A nanobody against TatB, one round at a time

A tyrosine sits near the start of a helix in the preprotein translocase subunit TatB from a Nitrososphaerota archaeon, with isoleucines and glutamates following it along the helix and a short strand nearby. This was the site for a ranked series of nanobody variants. The structures and binding effects described here came from a structure prediction model, so they are plausible estimates and not measurements.

The target, possibly a single domain of the protein: MSKEIEISNEEITELETNSSSIDMEGEVCPYPQIIAREELKKIEPGGIVIIKTDHVMATKAVPQSVIEEISKYGIWKSGAGQYKIVLWKKSK

The starting nanobody: QLQLVESGGGLVQAGGSLRLSCTASGSVRYMGWFRQGPGKEREFVAYINWDGGSTYYADSVKGRFTISRDNAKNTLYLQMNSLKSEDTAVYYCAAHTASGNMKRVWGKGTRVTVSS

The predicted pose of the binder on its target:
Amino acid sequence: MSKEIEISNEEITELETNSSSIDMEGEVCPYPQIIAREELKKIEPGGIVIIKTDHVMATKAVPQSVIEEISKYGIWKSGAGQYKIVLWKKSK
Amino acid sequence: QLQLVESGGGLVQAGGSLRLSCTASGSVRYMGWFRQGPGKEREFVAYINWDGGSTYYADSVKGRFTISRDNAKNTLYLQMNSLKSEDTAVYYCAAHTASGNMKRVWGKGTRVTVSS
């Protein structure tokens, strides 16, 4: 079952205004997955983690690595090969 | 500004040991060790979470390297045993700033050379 939702340009701007993001550009597996898991542990239930990456493979690997901890996720793509992975932590 | 300072690099014979340190000048998140060998891309080496409970290692260093941290000194360590020529690299500490948009910060690196 896919938990992936679409994220518009307007939505990503609002999400970044109200959330912290983690710069993982240039990072390779497994580091982005490790950091996503660690940040999800630290935030409150229902909170949001945003990961910035320039590696398309991370847009698949990161959500899958934490799929049991999140209620949904979204991938936003710029026209310049940059991605933002938005993860919603499950509510309790 | 957040700064990371590595130390402990040097020249060592194969089979030997070195201990690297990295001290952060302020609050950080997600400290880890990376390395870049001659002619190679930078690669992940090891990570330990803040509470010291979970560790992660690249396959190439498992069983030989041990990561640890001293939160009171804001310092990350890498104990490197059974060194091989393939471990020759500049070793970098990296972390993220603790607030706002979490920006990646790199140390200057410390060189490790393993001779046969």

Numbering runs sequentially along each chain and follows no antibody scheme. The target's Tyr31 and neighboring Ile34 and Ile35 met a cluster of aromatic binder residues, while the binder's CDR3 loop ran along the target strand from Ser21 to Asp23. Every replacement was made in the binder, on the best design so far.

Round 1 tried Y56P, at a tyrosine that rested against the target's Ile34. Predicted affinity was lower. The variant could not be placed reliably, perhaps because proline both removed the ring and strained the backbone.

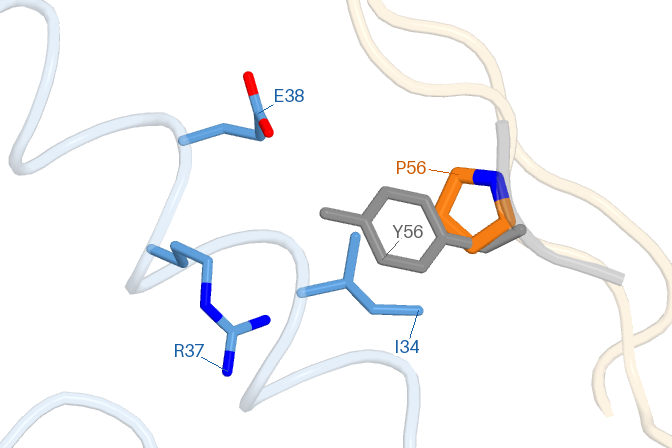
Y56P, with the old side chain in gray, the new one in orange, and target residues Ile34, Arg37 and Glu38 in blue. Here and below, any dashes link polar atoms that lie close in one sampled model; only those that persist from model to model count as bonds in the text.

Round 2 made M102L. The methionine lay against the target's Ile22, and its backbone hydrogen-bonded to the backbone of Ser21 and Asp23. The result was a poorer predicted binder with no dependable pose. Leucine is also hydrophobic, but its branched shape may have fitted less well.

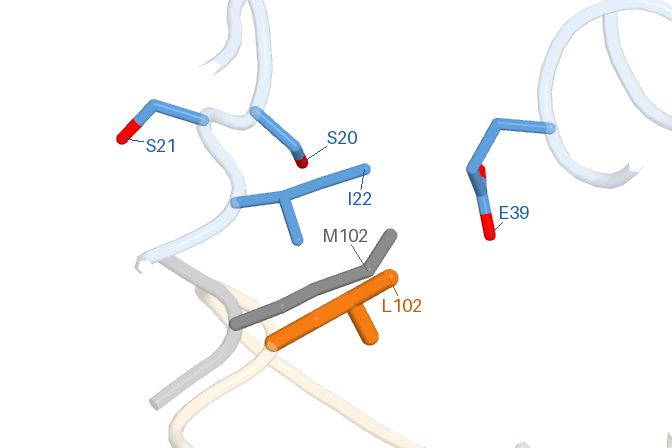
M102L beside target residues Ser20, Ser21, Ile22 and Glu39.

In round 3, Y47W replaced a tyrosine that touched the target's Tyr31, Ile34, Ile35 and Glu38. Predicted affinity was essentially unchanged, and Tyr47 stayed. Tryptophan covered the same residues, and the binder's Tyr30 gained contact with the target's Lys42. Either large ring appeared to suit this face of the helix.

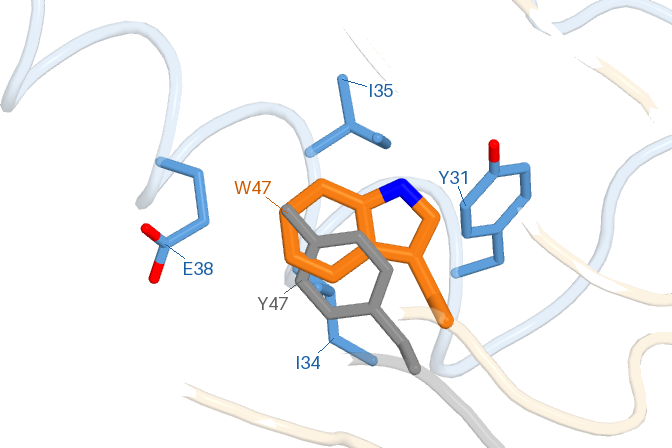
Y47W with target residues Tyr31, Ile34, Ile35 and Glu38.

Round 4 tested M102N, again at the methionine lying along the target strand. This was a poorer predicted binder, and its position on the target was uncertain. A short, polar side chain was probably a weak partner for the target's Ile22.

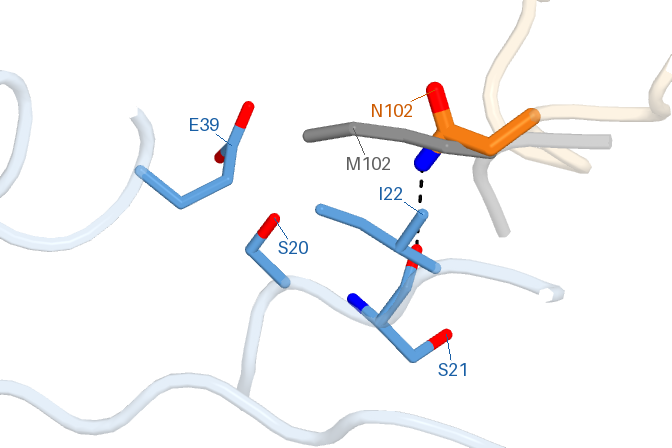
M102N near target residues Ser20, Ser21, Ile22 and Glu39.

Round 5 introduced G100K, where glycine made a backbone hydrogen bond to the target's Ser20. Predicted affinity was far higher, and the variant became the best design so far. Lys100 lay against the target's Thr17 and Ser19, hydrogen-bonded to the Thr17 backbone, and paired its own backbone with that of Ser21. It likely helped by extending the strand pairing and reaching surface that glycine could not.

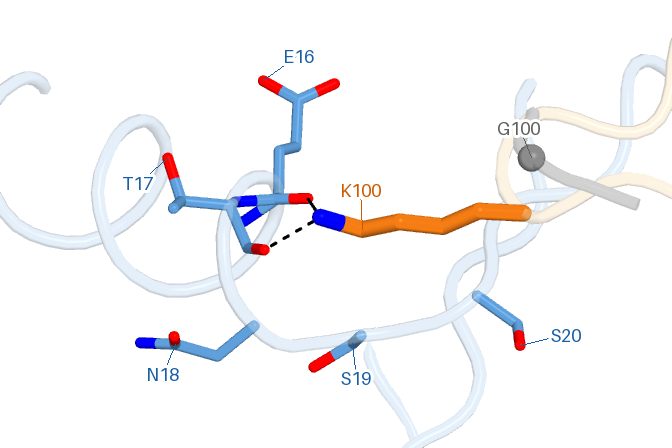
G100K alongside target residues Glu16 through Ser20.

With Lys100 in place, round 6 combined M102L and R104K. Met102 touched the target's Ile22, while Arg104 formed a salt bridge with the target's Glu27 and a hydrogen bond to the Glu25 backbone. The pair gave a poorer predicted binder. Leucine kept the methionine's contacts and Lys104 kept the salt bridge, but the bond to Glu25 disappeared, as did the contact between Lys100 and the target's Ser19. This round alone could not separate the two replacements.

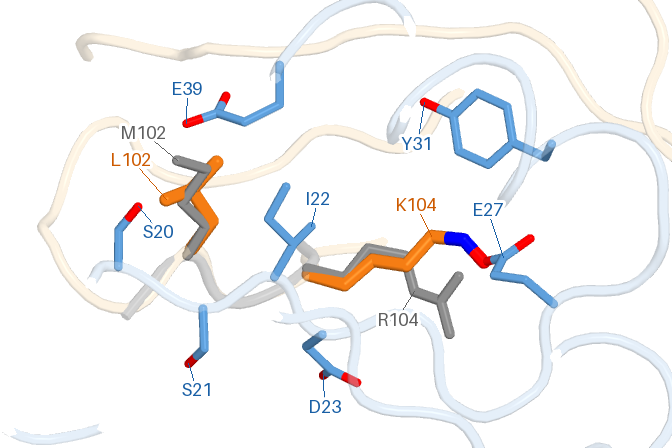
M102L and R104K with target residues including Ser21, Ile22, Asp23 and Glu27.

Round 7 made N101R, at an asparagine hydrogen-bonded to the target's Ser21. Predicted affinity was much lower. Arginine only grazed Ser21, and new contacts elsewhere, including a hydrogen bond from the binder's Asn49 to the target's Lys42, did not compensate. The short amide may have been the better length for reaching the serine.

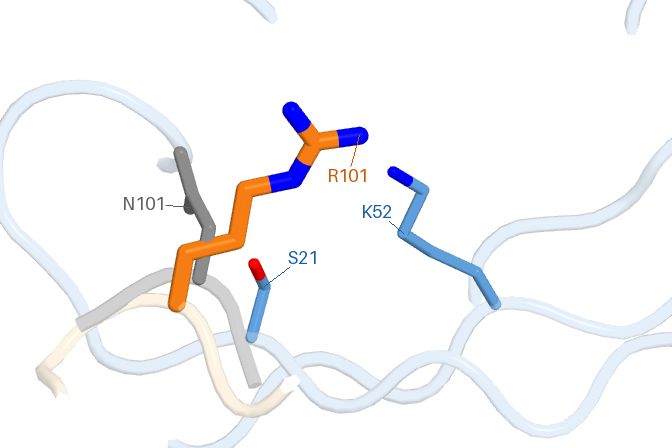
N101R with target residues Ser21 and Lys52.

In round 8, R29E reversed the charge of an arginine that formed a salt bridge with the target's Glu39 but also sat near its positive Lys42. The variant was a far poorer predicted binder, with no reliable placement. Attraction to Glu39 probably mattered more than repulsion from Lys42.

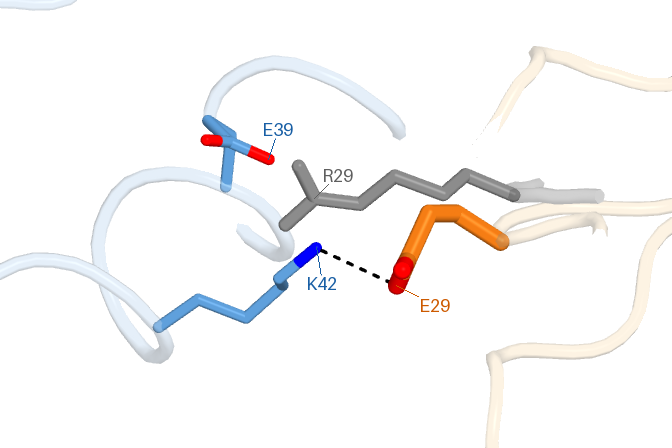
R29E with target residues Glu39 and Lys42.

Round 9 tried Y30V. This tyrosine lay across the target's Ile35, Glu38 and Glu39, hydrogen-bonded to the side chain and backbone of Glu39, and made a backbone hydrogen bond to the target's Tyr31. Predicted affinity fell sharply. No convincing complex emerged, presumably because valine had neither the reach nor the hydroxyl of tyrosine.

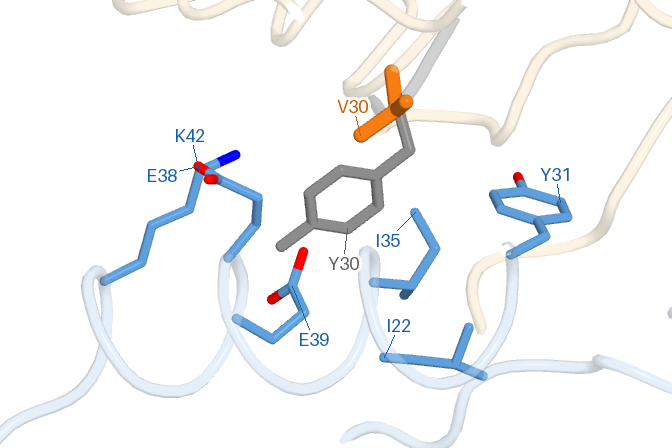
Y30V among target residues including Tyr31, Ile35, Glu38 and Glu39.

Round 10 applied M102L alone to the Lys100 design, where methionine still met the target's Ser21, Ile22 and Asp23. It was a much poorer predicted binder. Leucine still touched Ile22 but lost the backbone bond to Asp23, and Lys100 lost its own to Ser21, suggesting that leucine disturbed the strand pairing. Since the drop in round 6 was smaller, R104K was probably not the main problem there.

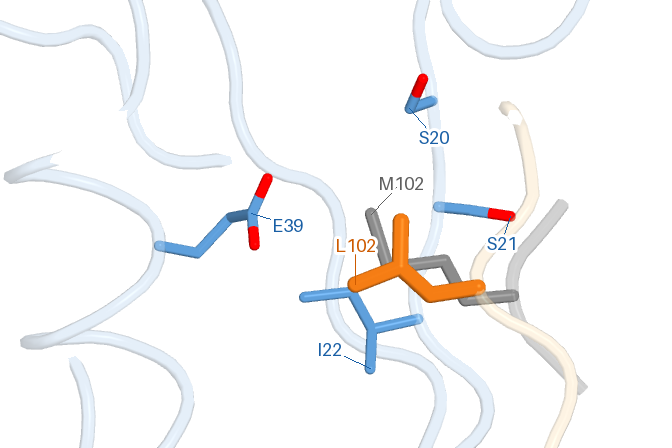
M102L with target residues Ser20, Ser21, Ile22 and Glu39.

Round 11 paired Y30F with M102P, changing both the tyrosine bonded to the target's Glu39 and the methionine on its strand. Predicted affinity was far lower, and the pose was unresolved. Phenylalanine lacks the hydroxyl and proline lacks the backbone NH used in strand pairing, so either could have been responsible.

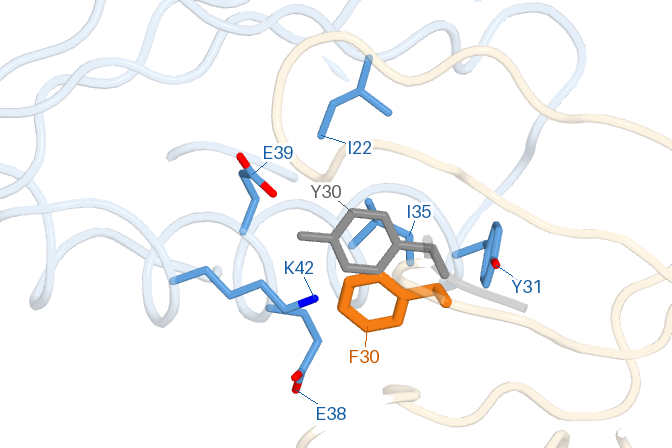
Y30F, with the variant laid onto the earlier design's pose, near target residues including Ile35, Glu38 and Glu39.

In round 12, Y30S replaced the ring spanning the target's Ile35, Glu38 and Glu39. A far poorer predicted binder resulted. Serine only brushed the target's Tyr31 and Ile35, although the binder's Tyr56, His96 and Met102 picked up contacts. A hydroxyl on so short a side chain apparently could not reach Glu39.

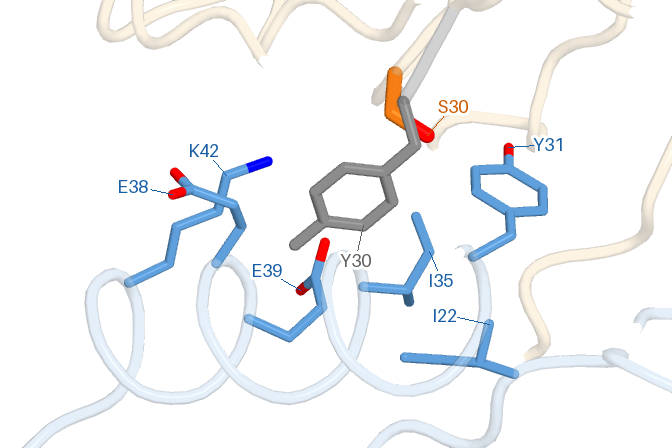
Y30S with target residues including Tyr31, Ile35 and Glu39.

Round 13 tested Y30F by itself, at the same tyrosine hydrogen-bonded to the target's Glu39. Predicted affinity was again much lower. The ring touched the target's Ile22, Ile35 and Glu39, but the hydrogen bonds were gone. Taken with valine and serine, this suggested that the position needed ring and hydroxyl together.

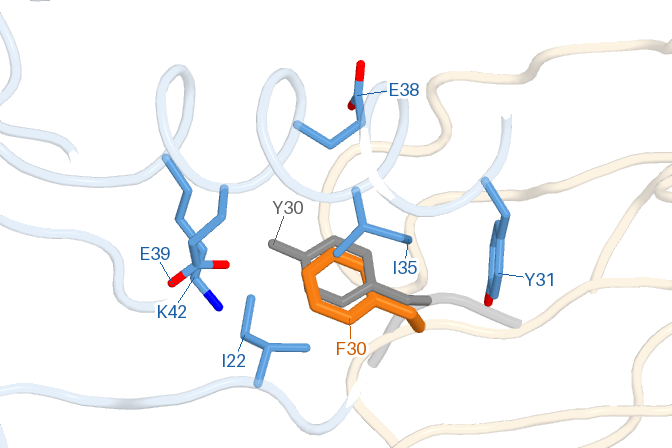
Y30F with target residues including Ile22, Ile35 and Glu39.

Round 14 made M102D, at the methionine resting on the target's Ile22. This variant was a far poorer predicted binder and had no trustworthy pose. Aspartate likely suffered from placing a negative charge beside the target's hydrophobic Ile22 and acidic Asp23 and Glu39.

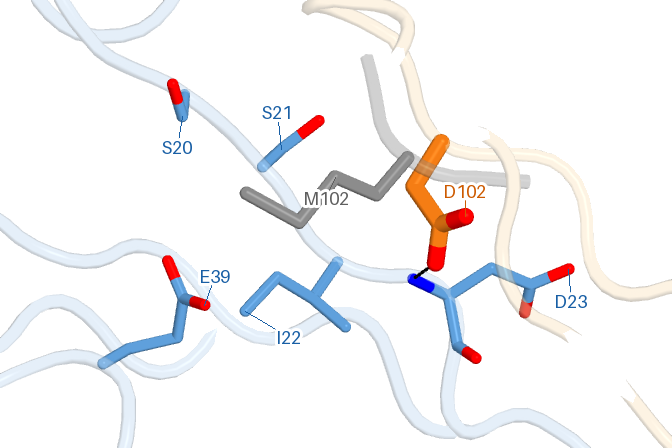
M102D near target residues including Ile22, Asp23 and Glu39.

Round 15 tried K100T, at the lysine that reached the target's Thr17 and Ser19 and paired with Ser21. Predicted affinity was lower. Threonine preserved only the backbone pairing, which implied that the long lysine side chain contributed something of its own.

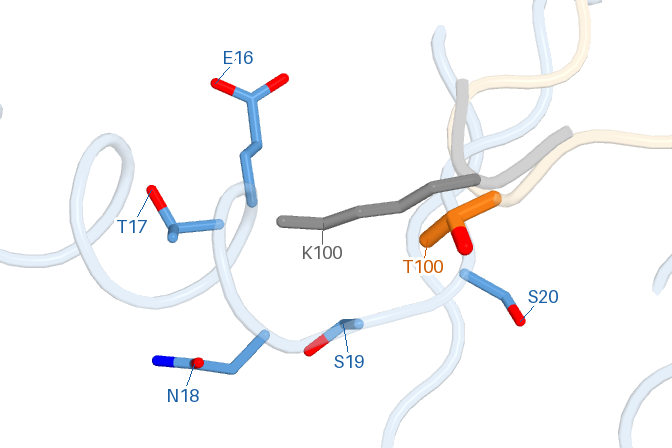
K100T alongside target residues Glu16 through Ser20.

Round 16 combined G32A and Y56W. The glycine scarcely reached the target's Tyr31, while the tyrosine touched its Ile34 and hydrogen-bonded to Glu38. The variant was a better predicted binder, and both replacements were carried forward. Ala32 now pressed against Tyr31, and Trp56 stayed on Ile34 without the hydrogen bond. Fuller hydrophobic packing was a plausible reason, though neither replacement was tested alone.

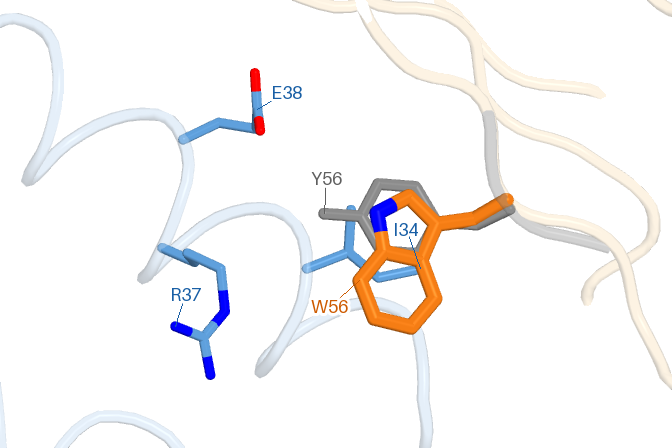
Y56W with target residues Ile34, Arg37 and Glu38.

Round 17 introduced S54R, at a serine in only faint contact with the target's Glu38 and Lys41. Predicted affinity was higher, and the replacement was kept. Arg54 formed a salt bridge with Glu38 and lay against Lys41. That bridge seemingly outweighed both the like charge of Lys41 and the loss of a hydrogen bond from Lys100 to the target's Glu16 backbone.

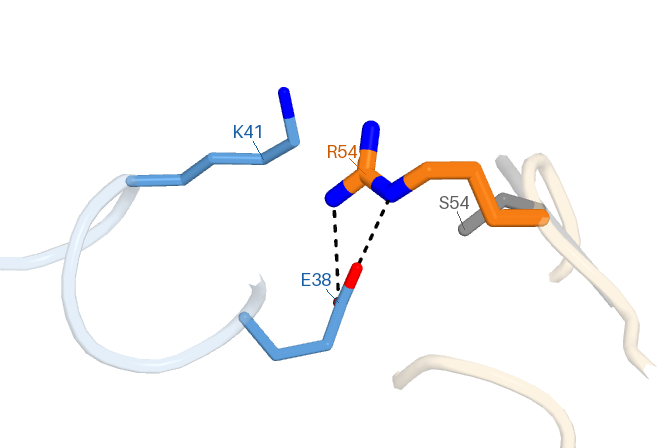
S54R with target residues Glu38 and Lys41.

The best design overall carried G32A, S54R, Y56W and G100K. It was a far better predicted binder than the start, with a confidently modelled interface.

Its sequence: QLQLVESGGGLVQAGGSLRLSCTASGSVRYMAWFRQGPGKEREFVAYINWDGGRTWYADSVKGRFTISRDNAKNTLYLQMNSLKSEDTAVYYCAAHTASKNMKRVWGKGTRVTVSS

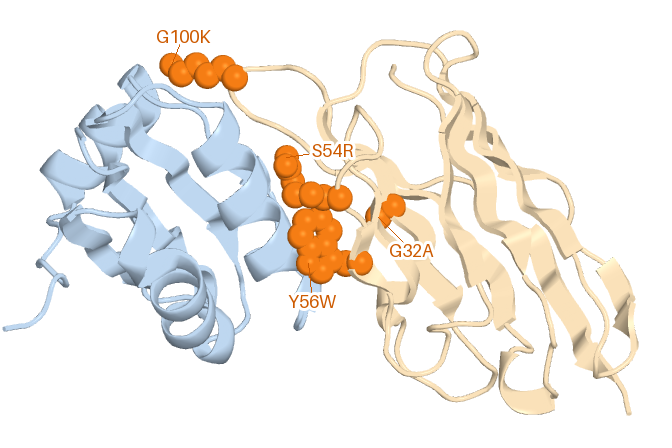
The whole final complex, with the target in pale blue, the binder in pale orange, and side chains that differ from the start as orange spheres.

On the target helix, the predictions favored aromatic cover over Tyr31, Ile34 and Ile35. The binder supplied it through Phe34, Phe44 and either tyrosine or tryptophan at 47, with Ala32 and Trp56 favored as a pair. Position 30 called for tyrosine, with both ring and hydroxyl. Around this patch, binder arginines at 29, 54 and 104 matched the target's Glu39, Glu38 and Glu27, respectively.

Along the target strand, the predictions favored intact backbone pairing, with the binder offering a long lysine at 100, a compact asparagine at 101 and a flexible, hydrophobic methionine at 102. They argued against acidic residues at 29 or 102, leucine or asparagine at 102, arginine at 101, proline at 56, and any trimming of Tyr30.